A glutamate, the last of three in a row on a loop, was the most distinctive residue of this site on a UBN2_3 domain-containing protein from Pentapetalae. The binder was an antibody Fv. All structures, and all verdicts on whether binding rose, fell or held, were computed rather than measured.

Target sequence: MTNIKNWKFITLDIFGKNYLSWILDVKLHLSAKKLRHTIEEENIASNEERVTALIFLRHHIDDGLKYEYRTVENPLELWQNLNDRFEHLKVVVLPKALNDWSQLRLK

Starting Fv: VH: EVQLVESGGGLVQPGGSLRLSCAASGFKFRRKRMHWVRQAPGKGLEWVGWISANDGETNYADSVKGRFTISADTSKNTAYLQMNSLRAEDTAVYYCARRGESYSSGSYNASGFEYWGQGTLVTVSS VL: DIQMTQSPSSLSASVGDRVTITCRASQDISKYLAWYQQKPGKAPKLLIYSADTLESGVPSRFSGSGSGTDFTLTISSLQPEDFATYYCQQLGSSPLTFGQGTKVEIK

This is the structural model for those sequences.
Amino acid sequence: MTNIKNWKFITLDIFGKNYLSWILDVKLHLSAKKLRHTIEEENIASNEERVTALIFLRHHIDDGLKYEYRTVENPLELWQNLNDRFEHLKVVVLPKALNDWSQLRLK
Amino acid sequence: EVQLVESGGGLVQPGGSLRLSCAASGFKFRRKRMHWVRQAPGKGLEWVGWISANDGETNYADSVKGRFTISADTSKNTAYLQMNSLRAEDTAVYYCARRGESYSSGSYNASGFEYWGQGTLVTVSS
Amino acid sequence: DIQMTQSPSSLSASVGDRVTITCRASQDISKYLAWYQQKPGKAPKLLIYSADTLESGVPSRFSGSGSGTDFTLTISSLQPEDFATYYCQQLGSSPLTFGQGTKVEIK
């Protein structure tokens, strides 16, 4: 019960500490706004939809990331740049899970 | 330069299985959907499905849903088409394809399939 | 699913003739339509996308027009190398359906 209401849409940390939860939050919020397609490949989003999604993404990343990607005008491109930057963090969680599983089995 | 190379085609019996590969190079594989398109001998083109290598999302034509699975291995820049419960009507040349990059004149553009592999033949016959 | 109907199924023409092929969508696809040329034993080649935009390296005798449901490919002066089968494809929504093809034969 703790933190569902305080499951804040926290800005993406400059080192990606909250990357996995951040990508889930972004997908949920864009889906609720009927803008999920703006971050999908081969989308046919309108200019208004793209601008709205881009503003949303820029407001939810660290100021350092916002500055680094300040010239990116396409929400899909920004999404892809952030995914590329932090994709290694998807793998880090898996090795920790494997280690925890190994400890359970040794009993 | 973008290159797509299919492999894995061959002769298979009805009800059998076969896995096709599409090796990709010359672009950021995670950033593009990879499409499969097939063509039965003497017939037209039929879109089969796509995969997004970024998150594994897929979409399929109704004619292959439940029988075909598209997957991707980003470490090898390769997409796969797993074909199960094959039927005679699945006999075709199978192409992998990628849409072009097109932003020319304003709002947005969706280019067509600019890049195609050479195709690999799958024959389903008893 | 959006059905694409090409007309005619085949045609014969002489070098220098003006050739017109039509493609009709069962639903409004705006301008999200591509045209392909395919020669025997080869992969299709993209000629036109967005209904009327010529792909780089495609001869200017090829042109496309239309929006909504009715689309046209025109070859202003048929050349011997234009013997091929031509396909339209809608790109507005999955499944990304093709027309059945138009075979162009040189007299």
């Amino acid at each position: 019960m703790t933190n569902i209401k305080n499951w804040k849409f926290i800005t993406l940390d400059i080192f990606g500490k909250n990357y996995l939860s951040w990508i889930l939050d972004v997908k949920l919020h864009l889906s609720a706004k009927k803008l999920r397609h703006t971050i999908e490949e081969e989308n046919i989003a309108s200019n208004e939809e793209r601008v709205t999604a881009l503003i949303f993404l820029r407001h939810h990343i660290d100021d350092g990331l916002k500055y680094e990607y300040r010239t990116v005008e396409n929400p899909l491109e920004l999404w892809q740049n952030l995914n590329d930057r932090f994709e290694h963090l998807k793998v880090v969680v898996l090795p920790k899970a494997l280690n925890d599983w190994s400890q359970l089995r040794l009993k | 330069e973008v290159q797509l190379v299919e492999s894995g085609g061959g002769l298979v019996q009805p009800g059998g299985s076969l896995r096709l590969s599409c090796a990709a190079s010359g672009f950021k594989f995670r950033r593009k959907r990879m499409h499969w398109v097939r063509q039965a001998p003497g017939k037209g083109l039929e879109w089969v499905g796509w995969i997004s290598a970024n998150d594994g999302e897929t979409n399929y034509a109704d004619s292959v849903k439940g029988r075909f699975t598209i997957s991707a291995d980003t470490s090898k820049n390769t997409a796969y088409l797993q074909m199960n419960s094959l039927r005679a009507e699945d006999t075709a040349v199978y192409y992998c394809a990628r849409r072009g990059e097109s932003y020319s004149s304003g709002s947005y553009n969706a280019s067509g399939f600019e890049y195609w592999g050479q195709g690999t033949l799958v024959t389903v016959s008893s | 699913d959006i059905q694409m109907t090409q007309s005619p199924s085949s045609l014969s023409a002489s070098v220098g003739d003006r050739v017109t092929i039509t493609c009709r969508a069962s639903q409004d696809i705006s301008k999200y339509l591509a045209w392909y040329q395919q020669k025997p034993g080869k992969a299709p080649k993209l000629l036109i996308y967005s209904a009327d935009t010529l792909e780089s390296g495609v001869p200017s005798r090829f042109s496309g027009s239309g929006s909504g449901t009715d689309f046209t490919l025109t070859i202003s002066s048929l050349q011997p190398e234009d013997f091929a089968t031509y396909y339209c494809q809608q790109l507005g929504s999955s499944p990304l359906t093709f027309g059945q093809g138009t075979k162009v034969e040189i007299k």

Numbering is sequential along each chain. Binder residues are marked VH or VL, and unmarked residues belong to the target.

That glutamate, Glu42, initially met VH Arg33, VH His35 and VH Arg99. Elsewhere, VH Arg30 and VH Arg31 faced a helical stretch from Gln80 to Glu87, VH Tyr108 lay against Arg50, and VL Tyr32 rested on Ile44.

## Candidate 1

The binder was changed by VH Arg31→Ser and VH Ala110→Pro. What followed for predicted binding was impairment, so the starting design stayed.

In CDR-H1, the arginine had lain against Gln80, hydrogen-bonded to Asn81 and formed a salt bridge with Asp84. Serine kept only the backbone hydrogen bond to Gln80. The CDR-H3 proline grazed Ile44, where alanine had made no lasting contact. VH Lys28 picked up Asp84, apparently without making up for the arginine.

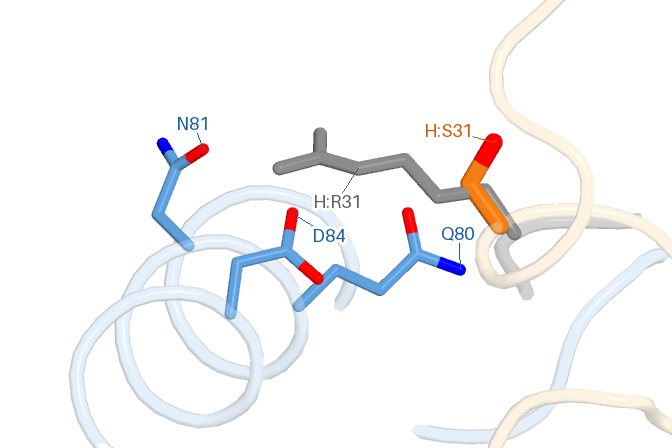
VH Arg31→Ser beside Gln80, Asn81 and Asp84, with the old side chain gray, the new one orange and target residues blue. These views use one predicted model apiece and draw its polar contacts as dashes; the discussion ignores those that don't recur across predictions.

## Candidate 2

With VH Arg33→Lys and VH Tyr108→Phe engineered in, the target was expected to find the Fv a looser partner. Neither mutation was kept.

Lysine in CDR-H1 still lay against Glu41 and Glu42 and bonded to the Glu41 backbone, but lost the salt bridge to Glu42. In CDR-H3, phenylalanine only brushed Asn43 and Arg50, whereas tyrosine had sat firmly on Arg50. Either conservative swap could have been responsible.

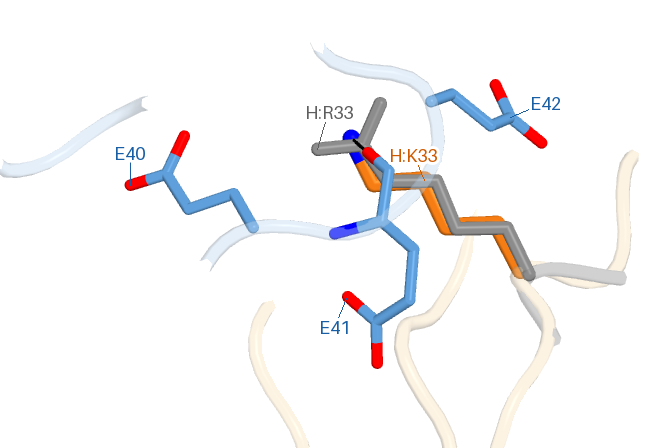
VH Arg33→Lys beside Glu40, Glu41 and Glu42.

## Candidate 3

Next to the starting design, the variant with VH Ser105→Gly and VL Gly92→Tyr was predicted to bind better. It became the best design so far.

The CDR-L3 glycine had scarcely reached Ile44, while tyrosine settled against it, a natural pairing of ring and hydrophobic side chain. In CDR-H3, the serine had lacked a stable contact, and glycine just touched Asn47. The pose shifted and VH Ala110 came against Glu42, so added packing and altered loop geometry may both have helped.

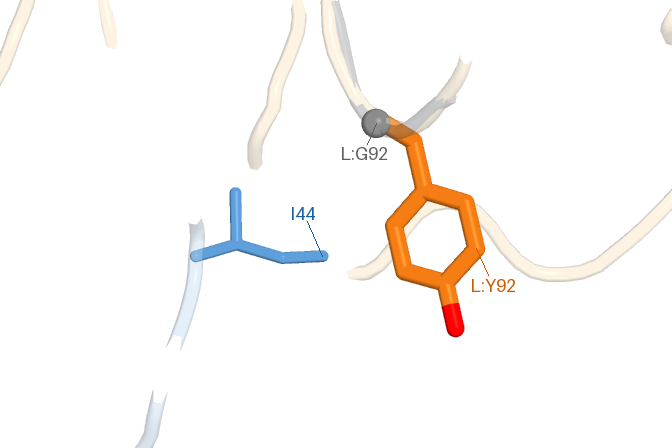
VL Gly92→Tyr beside Ile44, with the old binder laid onto the new pose.

## Candidate 4

With VH Arg99→Lys and VL Tyr32→Lys applied, modelled binding was reduced, and the pair was dropped.

The CDR-H3 lysine preserved the packing and salt bridge with Glu42, and the CDR-L1 lysine still rested on Ile44. Only the contact of VH Ala110 with Glu42 disappeared. The contacts did little to explain the result, although a charged, flexible chain may cover isoleucine less well than a ring.

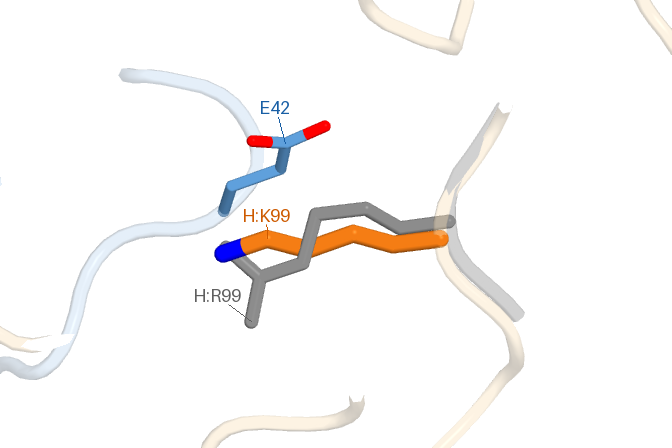
VH Arg99→Lys beside Glu42.

## Candidate 5

The mutations were VH Arg31→Leu and VL Tyr92→Val. What followed was a large impairment of predicted binding, and both were discarded.

Leucine retained the Gln80 contacts but could not bond to Asn81 or Asp84, while valine hardly reached Ile44. The pose moved, bringing VH Lys28 to Asp84, VH Arg30 against Glu87 and VH Tyr108 to the Glu42 backbone. As with serine, losing the polar tip of VH Arg31 was a plausible cost.

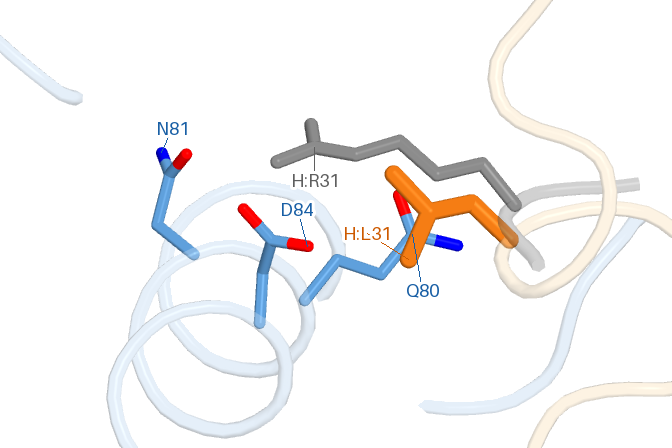
VH Arg31→Leu beside Gln80, Asn81 and Asp84.

## Candidate 6

Once VH Arg33→Ser and VH Ser107→Arg were introduced, the target was expected to find the Fv a far looser partner. The best design so far stood.

VH Arg33 had formed salt bridges with Glu40 and Glu41 and lain against Glu42, and VH Ser107 in CDR-H3 had hydrogen-bonded to Arg50. The variant could not be placed reliably, so its contacts were unknown. Removing positive charge from the acidic loop and adding it near Arg50 could each have hurt.

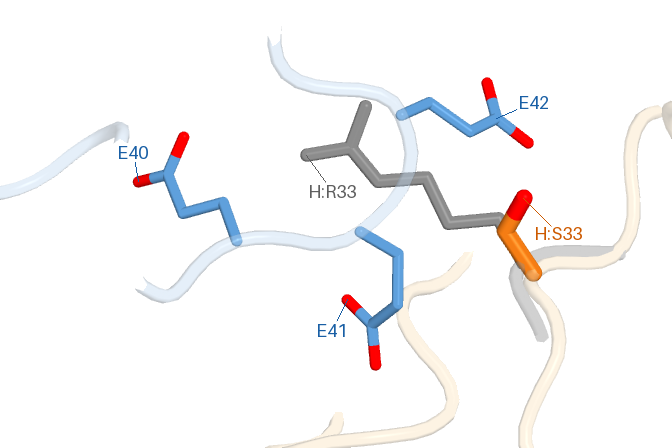
VH Arg33→Ser beside Glu40, Glu41 and Glu42, with the variant laid onto the earlier design's pose.

## Candidate 7

Compared with the best design so far, the variant with VH Tyr103→Phe and VH Gly106→Ile was predicted to bind better. Both mutations were carried forward.

Neither CDR-H3 position had held a consistent contact. Now phenylalanine lay against Asn74, Leu76 and Glu77, while isoleucine nestled against Asn47, Arg50 and Val51 and bonded to Asn74 through its backbone. VH Ser107 gained a hydrogen bond to Asn47, VH Tyr108 one to the Glu42 backbone, and VH Lys28 a salt bridge to Asp84. The hydrophobic pair probably helped by covering nonpolar surface and seating the loop.

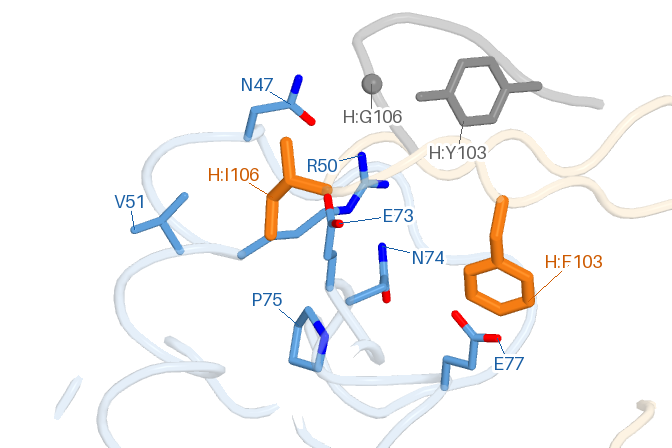
VH Gly106→Ile and VH Tyr103→Phe among Asn47, Arg50, Val51, Glu73, Asn74, Pro75 and Glu77, with the old binder laid onto the new pose.

## Candidate 8

With VH Arg30→His and VH Phe103→Val applied, computed binding was reduced. Neither was retained.

The CDR-H1 arginine had paired with Glu87, despite sitting near the like-charged Lys90. Histidine instead touched and hydrogen-bonded to Asp84. Valine kept Asn74 but fell short of Leu76 and Glu77. The lost salt bridge and the smaller hydrophobic footprint were both reasonable explanations.

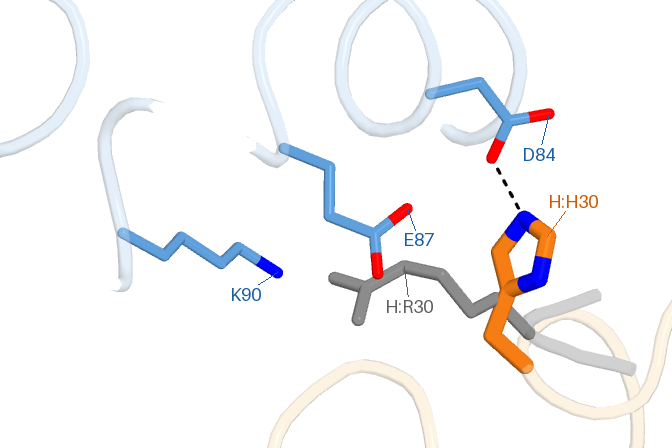
VH Arg30→His beside Asp84, Glu87 and Lys90.

## Candidate 9

The binder was changed by VH Arg99→Asn and VH Tyr108→Ile. There was essentially no net effect on predicted binding, and the best design so far remained.

Asparagine stayed against Glu42, with a hydrogen bond replacing the salt bridge. Isoleucine kept the packing on Arg50 but gave up the tyrosine's hydrogen bonds and its contacts with Glu42, Asn43 and Leu76. The VH Arg33 bridge to Glu41 and the VH Ala110 contact also went. In possible compensation, VH Glu101 met Glu42, and the backbones of VH Gly105 and VH Ser107 bonded to Asn74.

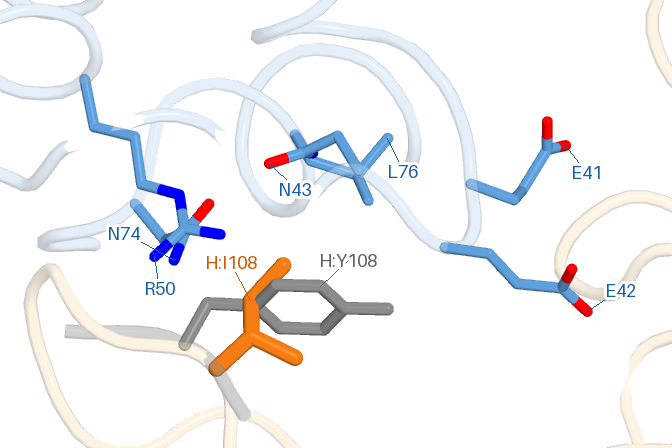
VH Tyr108→Ile among Glu41, Glu42, Asn43, Arg50, Asn74 and Leu76.

## Candidate 10

With VH Asn54→Glu and VH Asp55→Met built in, the target was expected to find the Fv a practically unchanged partner. They were not adopted.

In CDR-H2, glutamate exchanged hydrogen bonds to Lys90 for a salt bridge and bonded to Asn83, but came close to the like-charged Asp84. Methionine traded the aspartate's salt bridge with Lys27 for packing against Lys27, Ile39 and Trp79. Gains and losses seemed to cancel.

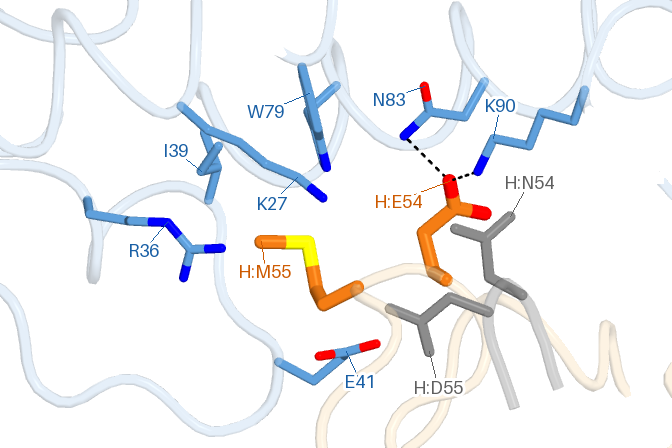
VH Asn54→Glu and VH Asp55→Met among Lys27, Arg36, Ile39, Glu41, Trp79, Asn83 and Lys90.

## Candidate 11

Next to the best design so far, the variant with VH Gly105→Ala and VL Tyr92→Thr was predicted to bind about equally well. It did not take over.

Alanine rested on Glu73, where glycine had only skimmed Glu73 and Asn74. Threonine kept little of the tyrosine's contact with Ile44. Either a small gain offset a small loss, or neither mattered much here.

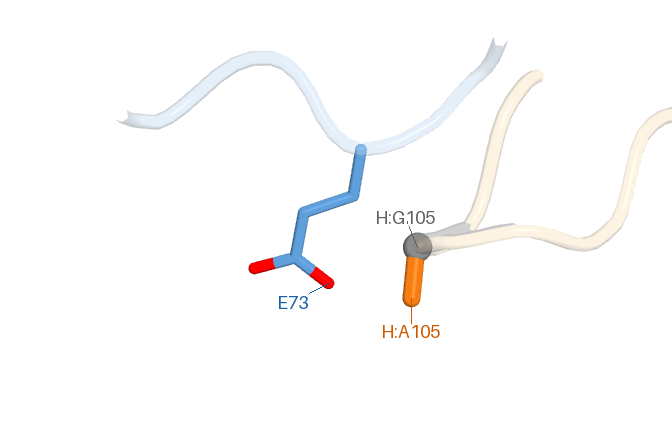
VH Gly105→Ala beside Glu73.

## Candidate 12

With VH Gly105→Tyr and VH Tyr108→Asn applied, modelled binding was reduced, and both were set aside.

The new tyrosine left glycine's faint contacts for a backbone hydrogen bond to Arg50. Asparagine merely grazed Ala45 and Arg50, replacing a ring that had spanned Glu42, Asn43, Arg50 and Leu76. VH Ile106 came away from Asn47 and Arg50, and VH Arg33 lost its bridge to Glu41, suggesting that the disturbance spread.

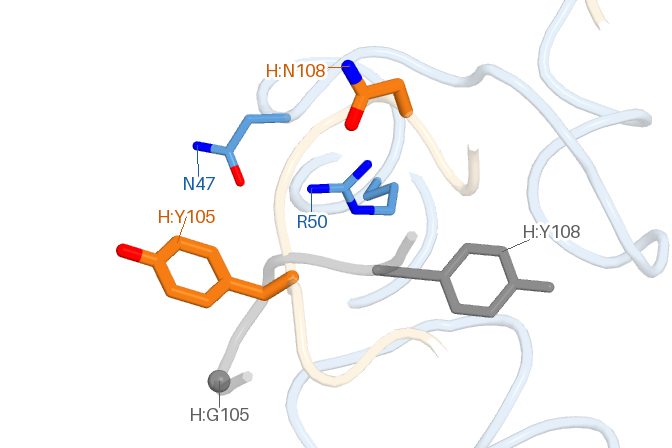
VH Tyr108→Asn and VH Gly105→Tyr beside Asn47 and Arg50, with the old binder laid onto the new pose.

## Candidate 13

The binder received VH Gly105→Asn and VL Tyr92→Asn. Predicted binding was greatly impaired, so neither was kept.

The VH asparagine, like glycine, made only glancing contacts, now with Arg50 and Asn74. The VL asparagine largely let go of Ile44. Salt bridges from VH Lys28 to Asp84 and VH Arg33 to Glu41 vanished, as did the contact of VH Phe103 with Leu76. These scattered losses may explain the contrast with alanine and threonine at the same positions.

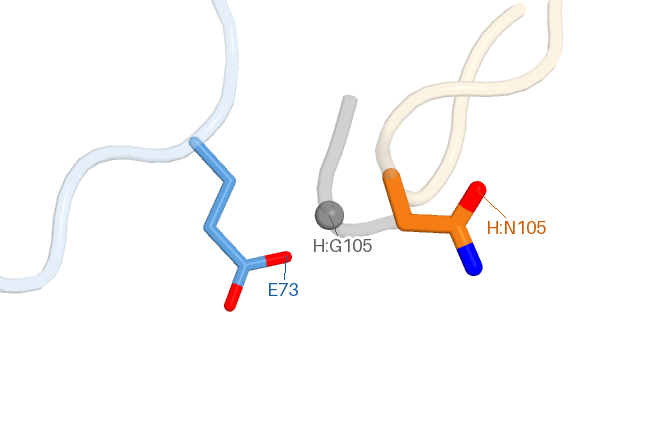
VH Gly105→Asn beside Glu73.

## Candidate 14

With VH Arg33→Tyr and VH Gly105→Arg engineered in, the target was expected to find the Fv a much looser partner. The pair was dropped.

No trustworthy pose emerged. Tyrosine could not supply the charge that had paired VH Arg33 with Glu41 and Glu42, and arginine added bulk where glycine had lightly touched Glu73 and Asn74. Their effects could not be separated.

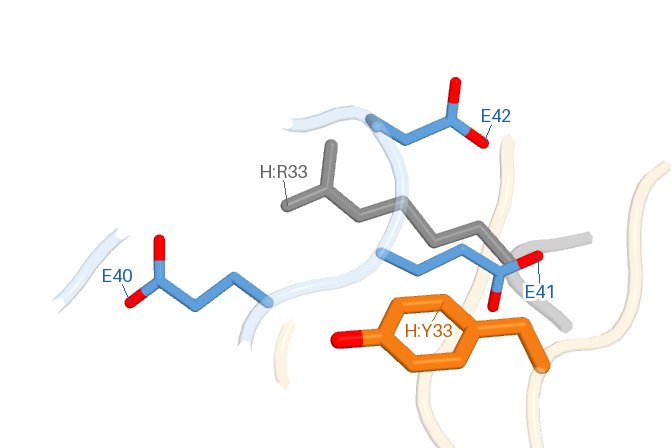
VH Arg33→Tyr beside Glu40, Glu41 and Glu42.

## Candidate 15

Against the best design so far, the variant with VH Arg99→Lys and VH Phe103→Gln was predicted to bind worse, and it was not carried forward.

Lysine stayed against Glu42, this time without a salt bridge. Glutamine made no lasting contact where phenylalanine had covered Asn74, Leu76 and Glu77. VH Ile106 lost Arg50 and its bond to Asn74, and VH Arg33 lost its bridge to Glu41. The ring may have helped hold the neighbouring loop residues in place.

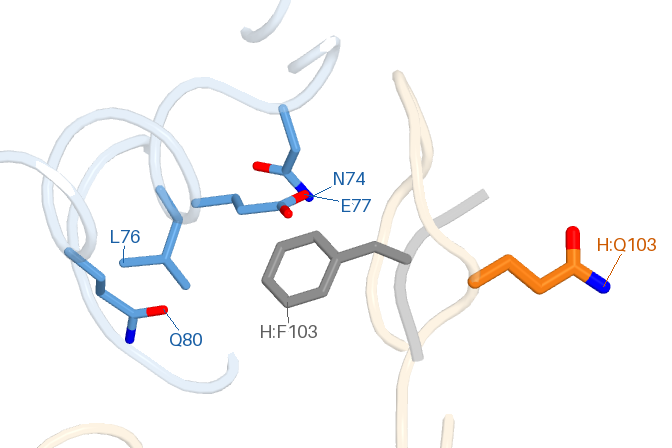
VH Phe103→Gln beside Asn74, Leu76, Glu77 and Gln80.

## The overall best design

Candidate 7 finished best, with a confidently modelled interface and far better predicted binding than the start. It carried VH Tyr103→Phe, VH Ser105→Gly, VH Gly106→Ile and VL Gly92→Tyr.

Final Fv: VH: EVQLVESGGGLVQPGGSLRLSCAASGFKFRRKRMHWVRQAPGKGLEWVGWISANDGETNYADSVKGRFTISADTSKNTAYLQMNSLRAEDTAVYYCARRGESFSGISYNASGFEYWGQGTLVTVSS VL: DIQMTQSPSSLSASVGDRVTITCRASQDISKYLAWYQQKPGKAPKLLIYSADTLESGVPSRFSGSGSGTDFTLTISSLQPEDFATYYCQQLYSSPLTFGQGTKVEIK

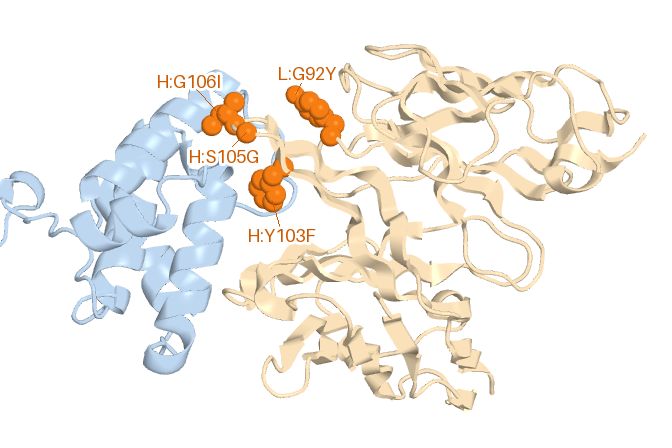
The whole final complex, with the target pale blue, the binder pale orange and side chains that differ from the start as orange spheres.

## What the target wanted

Mutations always came in pairs, so preferences at single positions remain inferences. The predictions favored arginines facing the acidic patches: VH Arg33 at Glu41 and Glu42, VH Arg31 at Asp84, and VH Arg30 at Glu87. VH Arg99 also served Glu42, though a candidate with asparagine there held level while both with lysine fell back.

In CDR-H3, they favored hydrophobic coverage, with VH Phe103 on Asn74, Leu76 and Glu77, VH Ile106 on Asn47, Arg50 and Val51, and tyrosine or isoleucine at VH 108 against Arg50. VH 105 fared best as glycine or alanine. VL Tyr32 and VL Tyr92 covered Ile44, although threonine at VL 92 was tolerated in one pairing. VH 54 and VH 55 accepted different chemistry without predicted gain.

The predictions argued against replacing the CDR-H1 arginines, putting anything larger than alanine at VH 105, and swapping the rings at VH 103 or VH 108 for polar amides.